Substitutions in a nanobody designed against riboflavin kinase

The target is riboflavin kinase from Alphaproteobacteria: MARQIITGTLFTGVGQATGFTRMDWAREAFQARVGIDPFPGTVNLRIDDEEAQAGWVRVRASAGIVIQPPRSDWCNARCYRARIAGSIEAAIVLPEIGGYPKDQVELIAPVGVRAALGIADGDRVSIEVEIDD

The starting nanobody, numbered sequentially along its chain, is: QVQLVESGGGLVQAGGSLRLSCAASGSILSTYIVGWYRQAPGKQRDFLAVIIPPDNIDYADSVKGRFTISRDNAKNTAYLQMNSLKVEDTAVYYCAAFGFGSLFPVYWGQGTQVTVSS

The predicted pose of the binder on its target:
């Protein structure tokens, strides 16, 4: 199992993930497939430097773990296990829809990351991502 | 709950132009990513164009230079201007709206048919 380190800048999304991470099917799927019972919502990182972007390309080249939601009009999510700031076990969740921003990394975690790490929007955050060898 | 409704499809000769509209029932187009997609019979739904707040735009290579995405936030409407249409552009065209931190796209339109005749 290879690992890829990515550093990005924390920002706030539109908040839709709070509803999705509370759904029973989603919690069960994330827990079964990536071992995370998500805290409501997601952690969003903007990646805007060349090293982080190259790392993200390497992660997306890996197969990951695909989760298919129960509605046919929703996209699949491709997941990668990760660790935030060296301490919090988490998972990347990548919507499989064309046009999804290439400079954004979205994660679920079992705790509220902002409170657990004392961080806010604009702070730099590193993640370590598991990828296929 | 937000609904998206596409309009402006129809029959057009190759080389012609059409402008598609995507009207939203809520004021989401200034904060959500809005995209256009199409699906020909027996094929997968293909990405065409996206506008990412505030104003970042990206296109699929197959339509770059021919198609232009835009929006009018006051009218809560997004547009796809399609020029130099080809027979292979024949498909049902869909708009979609999704956002940063939405995990799964939330809103799709019902689609509008575009038929390009030679």
């Amino acid at each position: 199992m290879a690992r890829q380190i990515i550093t990005g800048t924390l920002f706030t999304g539109v908040g839709q993930a709070t509803g999705f991470t509370r759904m029973d099917w989603a919690r069960e799927a994330f827990q079964a497939r990536v071992g995370i019972d998500p805290f409501p919502g997601t952690v969003n990182l903007r990646i805007d430097d060349e090293e982080a972007q190259a790392g993200w390309v390497r992660v997306r080249a890996s197969a990951g773990i695909v989760i298919q939601p129960p509605r046919s009009d929703w996209c699949n999510a491709r997941c990668y296990r990760a660790r935030i700031a060296g301490s919090i076990e988490a998972a990347i969740v990548l919507p499989e829809i064309g046009g999804y921003p290439k400079d954004q990394v979205e994660l679920i975690a079992p705790v509220g990351v902002r409170a657990a790490l004392g961080i806010a929007d604009g702070d730099r955050v590193s993640i370590e991502v598991e990828i296929d060898d | 709950q937000v609904q998206l409704v596409e309009s402006g499809g129809g029959l057009v000769q190759a080389g012609g132009s059409l402008r598609l509209s995507c009207a939203a029932s809520g004021s989401i187009l200034s904060t959500y990513i809005v995209g256009w997609y199409r699906q020909a019979p027996g094929k997968q739904r293909d990405f065409l164009a996206v506008i990412i707040p505030p104003d970042n735009i990206d296109y699929a290579d197959s339509v770059k230079g021919r198609f232009t995405i835009s929006r009018d936030n006051a009218k809560n409407t997004a547009y796809l201007q399609m020029n130099s249409l080809k027979v292979e552009d024949t498909a049902v065209y869909y708009c979609a709206a999704f956002g940063f931190g939405s995990l799964f796209p939330v809103y799709w339109g019902q689609g509008t048919q575009v038929t390009v005749s030679s």

All structures and binding outcomes here are computed predictions, not measurements.

In the first trial, introducing p.Phe98Gly/p.Phe100Tyr into CDR3 is predicted to lower binding sharply. In the starting design, binder Phe98 rests on target Ile97 and Tyr100, and binder Phe100 on target Phe11, Pro101 and Gln104. The variant cannot be placed reliably, and either the lost ring or the added hydroxyl could be responsible. The starting design remains the current lead.

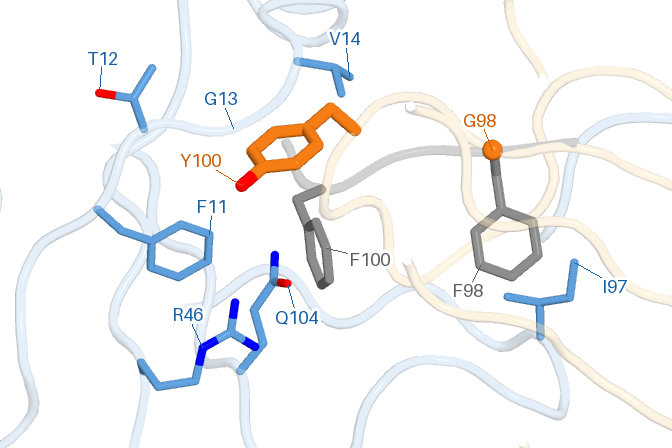
p.Phe98Gly/p.Phe100Tyr is overlaid on the earlier pose near target Phe11, Ile97 and Gln104, with old side chains gray, new ones orange and target residues blue. Dashes in these pictures mark polar contacts in a single prediction; only those that persist from model to model count as bonds in the text.

With p.Phe100Thr in place, predicted binding is stronger than for the current lead. Threonine keeps the contact with target Gln104 but gives up target Phe11 and Pro101, along with a backbone hydrogen bond to target Val14. Those losses do not explain a gain, though a small polar side chain may fit here more easily than a ring. This substitution is carried forward.

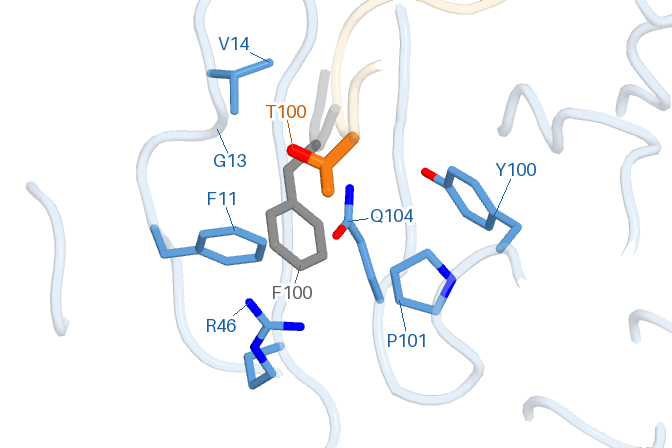
p.Phe100Thr is shown with target Phe11, Val14, Pro101 and Gln104.

Against the current lead, the p.Thr31Asp/p.Asp55Gly/p.Thr100Tyr variant is expected to bind far more weakly. Beforehand, binder Thr31 in CDR1 grazes target Val14, binder Asp55 in CDR2 has no stable partner, and binder Thr100 meets target Gln104. No dependable pose emerges. Tyrosine at binder position 100 is a suspect, since it also appears in the first trial, but neither trial isolates it.

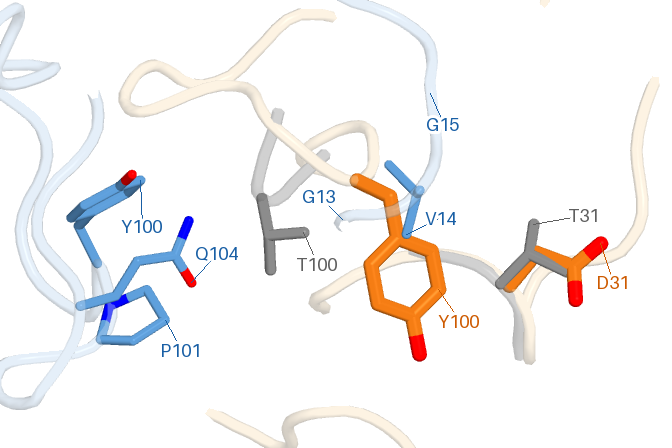
p.Thr31Asp/p.Thr100Tyr is overlaid on the earlier pose beside target Val14 and Gln104.

Introducing p.Ile33Leu is predicted to leave binding essentially intact. Both isomers lie against target Pro101, so this CDR1 contact seems indifferent to where the side chain branches. A backbone hydrogen bond appears between binder Gly101 and target Val14 without evident benefit, and the current lead keeps Ile33.

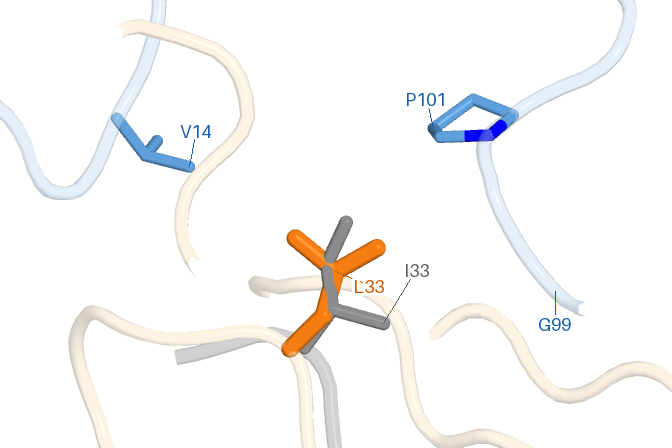
p.Ile33Leu is shown with target Val14 and Pro101.

With p.Phe98Leu/p.Leu103Phe in place, modelled binding is weaker than for the current lead. Binder Leu98 only brushes target Ile97 and Tyr100, where the ring sat snugly. Binder Phe103 retains target Val93 and Glu106 and adds Phe20 and Pro95, while binder Trp108 loses its hydrogen bond to the backbone of target Asp73. The losses may outweigh the added hydrophobic contact.

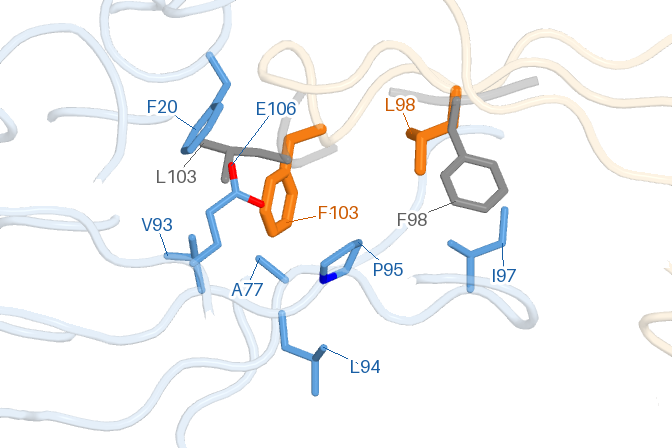
p.Phe98Leu/p.Leu103Phe is shown among target Phe20, Val93, Pro95 and Ile97.

Next, p.Thr31Val/p.Phe98Tyr/p.Val106Trp versus the current lead: the variant is predicted to bind more weakly. Binder Val31 settles against target Val14. Binder Tyr98 leaves target Ile97, keeps Tyr100, reaches Pro95 and hydrogen-bonds to Glu106. At binder position 106, tryptophan keeps target Ile97 but trades Cys75 for Tyr100. Further contacts form elsewhere, so the decline has no clear structural explanation, although the larger rings may compete for the same patch.

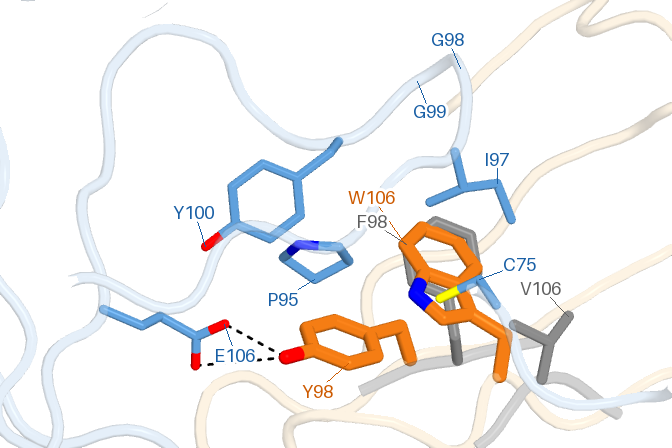
p.Phe98Tyr/p.Val106Trp is shown with target Cys75, Ile97, Tyr100 and Glu106.

Introducing p.Thr31Ala/p.Tyr32Asp/p.Leu103Phe is expected to lower binding greatly. In the current lead, Thr31 and Tyr32 only skim target Val14 and Gln16, respectively, while binder Leu103 lies against target Val93 and Glu106. The variant's placement is too uncertain to trace the damage to any one substitution.

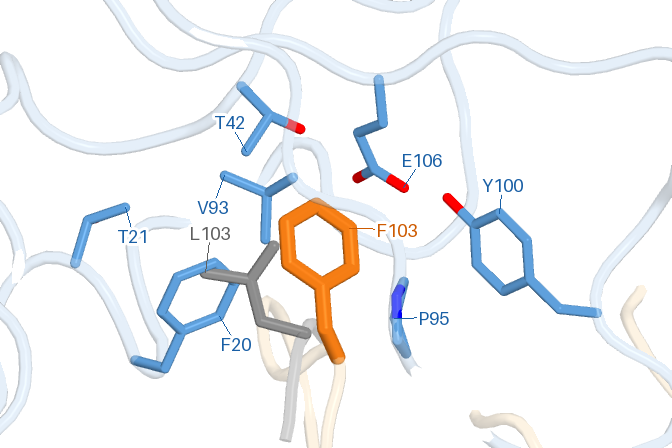
p.Leu103Phe is shown near target Phe20, Val93 and Glu106.

With p.Thr31Ile/p.Leu103Lys in place, predicted binding is far weaker than for the current lead. No trustworthy pose shows whether binder Ile31 keeps the light contact with target Val14. Lysine would bring a charge to where leucine meets target Val93, and burying it could be costly even with target Glu106 nearby.

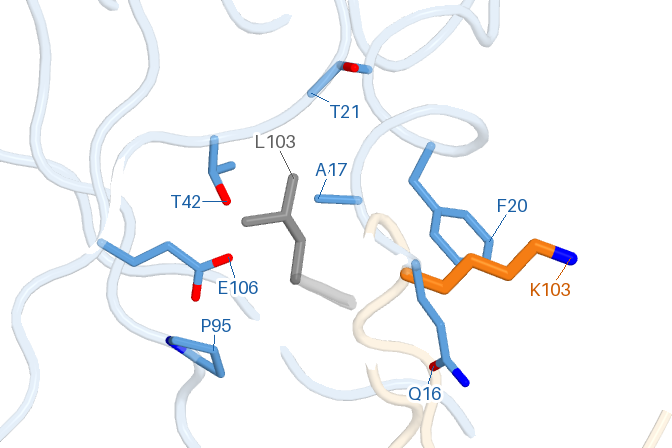
p.Leu103Lys is overlaid on the earlier pose near target Phe20, Pro95 and Glu106.

The p.Gly99Tyr/p.Tyr107Leu variant and the current lead are predicted to bind about equally. Binder Gly99 has only glancing contact with target Val14 and Gln16, whereas tyrosine leans on that glutamine. Binder position 107 has no lasting contact with either side chain. The added packing brings no apparent net gain, and neither substitution is kept.

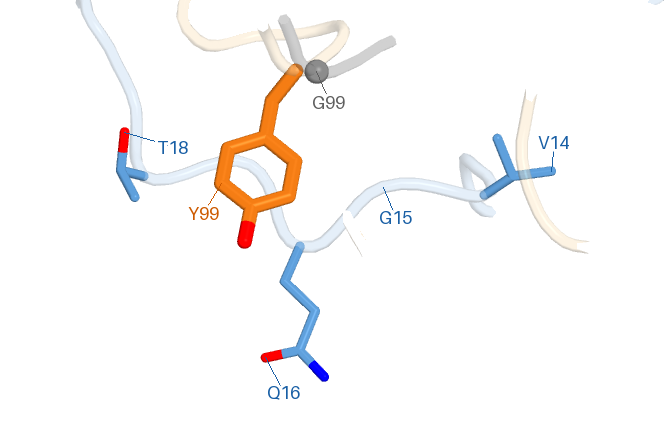
p.Gly99Tyr is shown beside target Val14 and Gln16.

Introducing p.Tyr32Asn is predicted to lower binding drastically. Binder Tyr32 only grazes target Gln16, yet replacing it alone leaves no reliable pose. So light a contact does not account for the result. The ring may instead support the shape of the nanobody's binding loops.

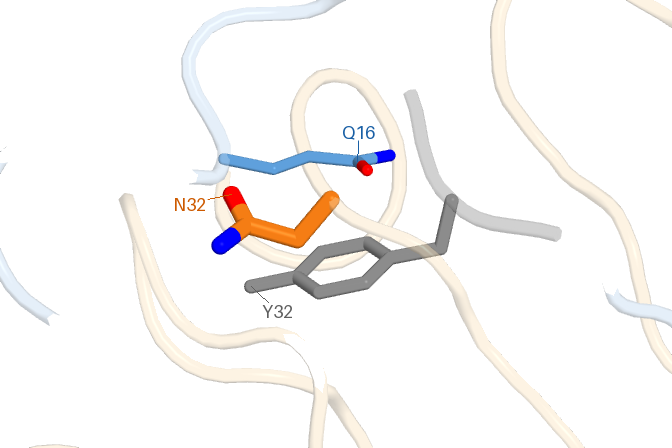
p.Tyr32Asn is shown with target Gln16.

With p.Leu103Ala/p.Pro105Arg in place, computed binding is stronger than for the current lead. Binder Ala103 touches target Phe20 in place of Val93 and Glu106. Binder Arg105 lies against target Trp74, as proline did, and binder Phe104 gains target Asn76. Alanine may let the loop settle, and arginine can pair favorably with an aromatic face, but their contributions cannot be separated. Both are carried forward.

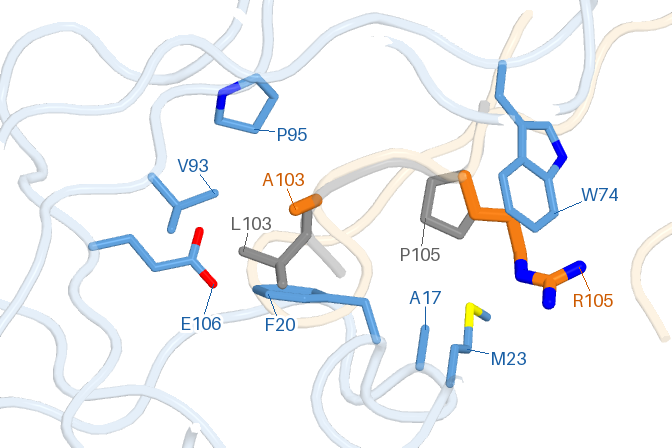
p.Leu103Ala/p.Pro105Arg is shown with target Phe20, Trp74, Val93 and Glu106.

Set against this new current lead, p.Tyr32Asp/p.Phe98Val/p.Phe104Lys is expected to bind far more weakly. It removes rings that contact target Gly15, target Ile97 and Tyr100, and a largely hydrophobic pocket, respectively. That pocket surrounds binder Phe104 with target residues including Phe20, Trp25, Phe30, Ile67 and Trp74, and probably suits lysine poorly. However, the variant has no credible pose, and losing binder Tyr32 might be enough by itself.

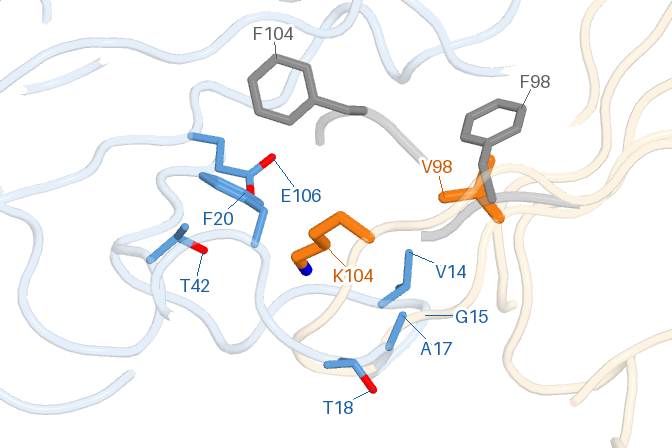
p.Phe98Val/p.Phe104Lys is overlaid on the earlier pose with target Val14, Phe20 and Glu106.

Introducing p.Phe98Arg is predicted to lower binding. Arginine still reaches target Ile97 and Tyr100, but binder Thr31 loses its backbone hydrogen bond with target Gly15, and binder Ile33 and Thr100 part from target Val14 and Tyr100, respectively. This single substitution suggests that the phenyl ring helps seat the surrounding loops.

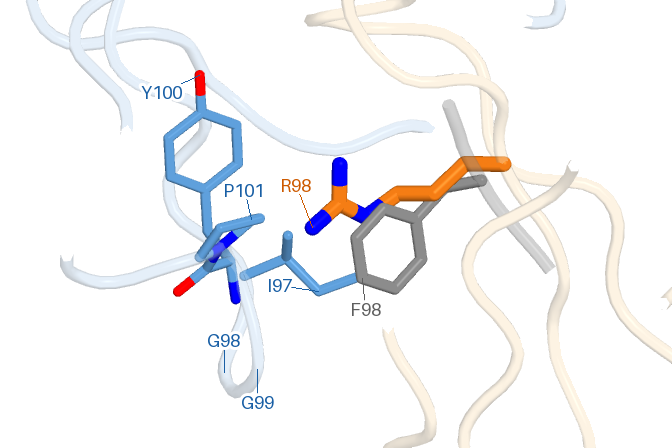
p.Phe98Arg is shown against target Ile97 and Tyr100.

With p.Tyr32Gln/p.Ile52Met/p.Phe98Trp in place, modelled binding is weaker than for the current lead. Binder Gln32 loses tyrosine's contact with target Gly15, while binder Met52 preserves the one with target Pro101. Binder Trp98 keeps target Ile97 but exchanges Tyr100 for Gly99. The hydrogen bond between binder Thr31 and target Gly15 disappears again, perhaps reflecting a similar unseating of CDR1.

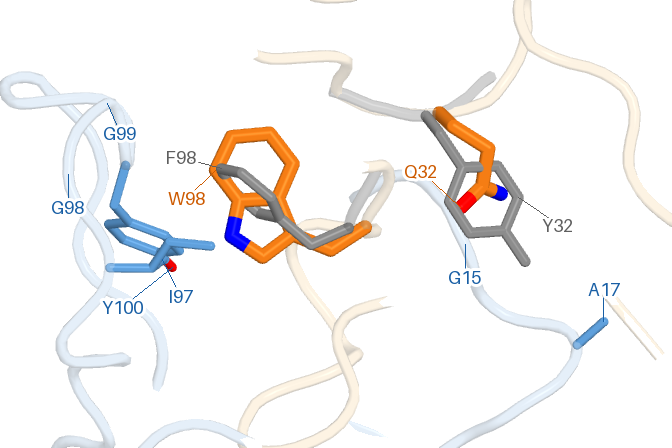
p.Tyr32Gln/p.Phe98Trp is shown with target Gly15, Ile97, Gly99 and Tyr100.

Then p.Asp58Val versus the current lead: predicted binding is about the same. This CDR2 substitution removes a salt bridge to target Lys102. Elsewhere, the backbone of binder Thr100 gains a hydrogen bond to target Gln104, and binder Ile33 loses target Val14. The salt bridge may be worth little, or its loss may be offset. The current lead keeps Asp58.

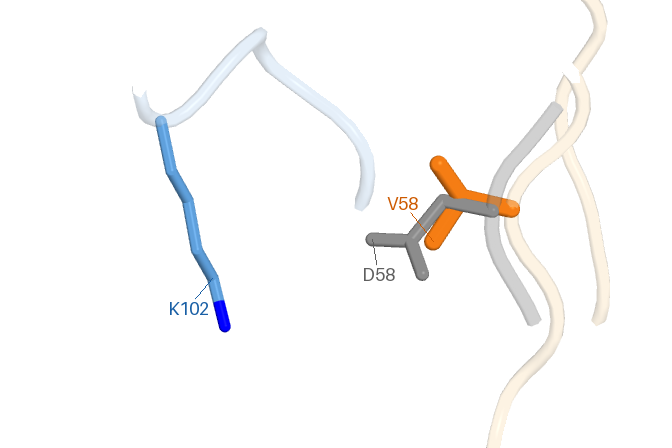
p.Asp58Val is shown with target Lys102.

Introducing p.Thr31Leu/p.Ile52Thr/p.Gly99Ala is predicted to raise binding. Binder Leu31 and Ala99 both close against target Val14, which the glycine only brushed, and binder Thr52 maintains the contact with target Pro101. Binder Thr100 gains target Gly13 and Glu106 while leaving Tyr100. Hydrogen bonds from binder positions 31 and 100 to the backbone of target Gly15 and Val14 are lost, as is binder Ile33's contact with that valine. Better nonpolar packing around it plausibly compensates, though no substitution is tested alone. All three are kept.

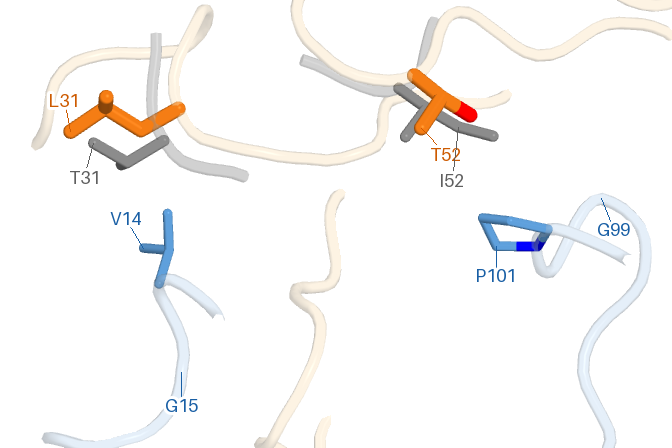
p.Thr31Leu/p.Ile52Thr is shown with target Val14, Gly15 and Pro101.

The best design overall carries p.Thr31Leu/p.Ile52Thr/p.Gly99Ala/p.Phe100Thr/p.Leu103Ala/p.Pro105Arg. It is predicted to bind far better than the start, with a confidently modelled interface. Its sequence is: QVQLVESGGGLVQAGGSLRLSCAASGSILSLYIVGWYRQAPGKQRDFLAVITPPDNIDYADSVKGRFTISRDNAKNTAYLQMNSLKVEDTAVYYCAAFATGSAFRVYWGQGTQVTVSS

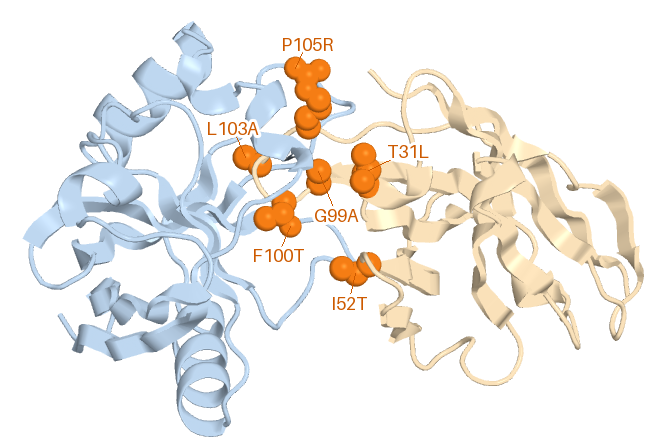
The final complex shows the target in pale blue and the binder in pale orange, with side chains that differ from the start as orange spheres.

The predictions favor an interface carried largely by CDR3, with binder Phe104 in the hydrophobic pocket around target Phe20 and Trp25, and binder Phe98 on target Ile97 and Tyr100. Binder Tyr37, Phe47 and Val50 cover the target's Ile97 to Gly99 loop, and binder Trp108 hydrogen-bonds to the backbone of target Asp73, though none of these is varied. Around this core, the predictions favor a small polar threonine at binder position 100 and accept isoleucine or leucine at 33. In combination, they also favor alanine at 103 with arginine at 105, and nonpolar leucine and alanine at 31 and 99, against target Val14, with threonine at binder position 52.

They argue against replacing binder Phe98 or Tyr32, however little the latter touches the target. On less direct evidence, they also disfavor tyrosine at binder position 100, phenylalanine or lysine at 103, and lysine at 104.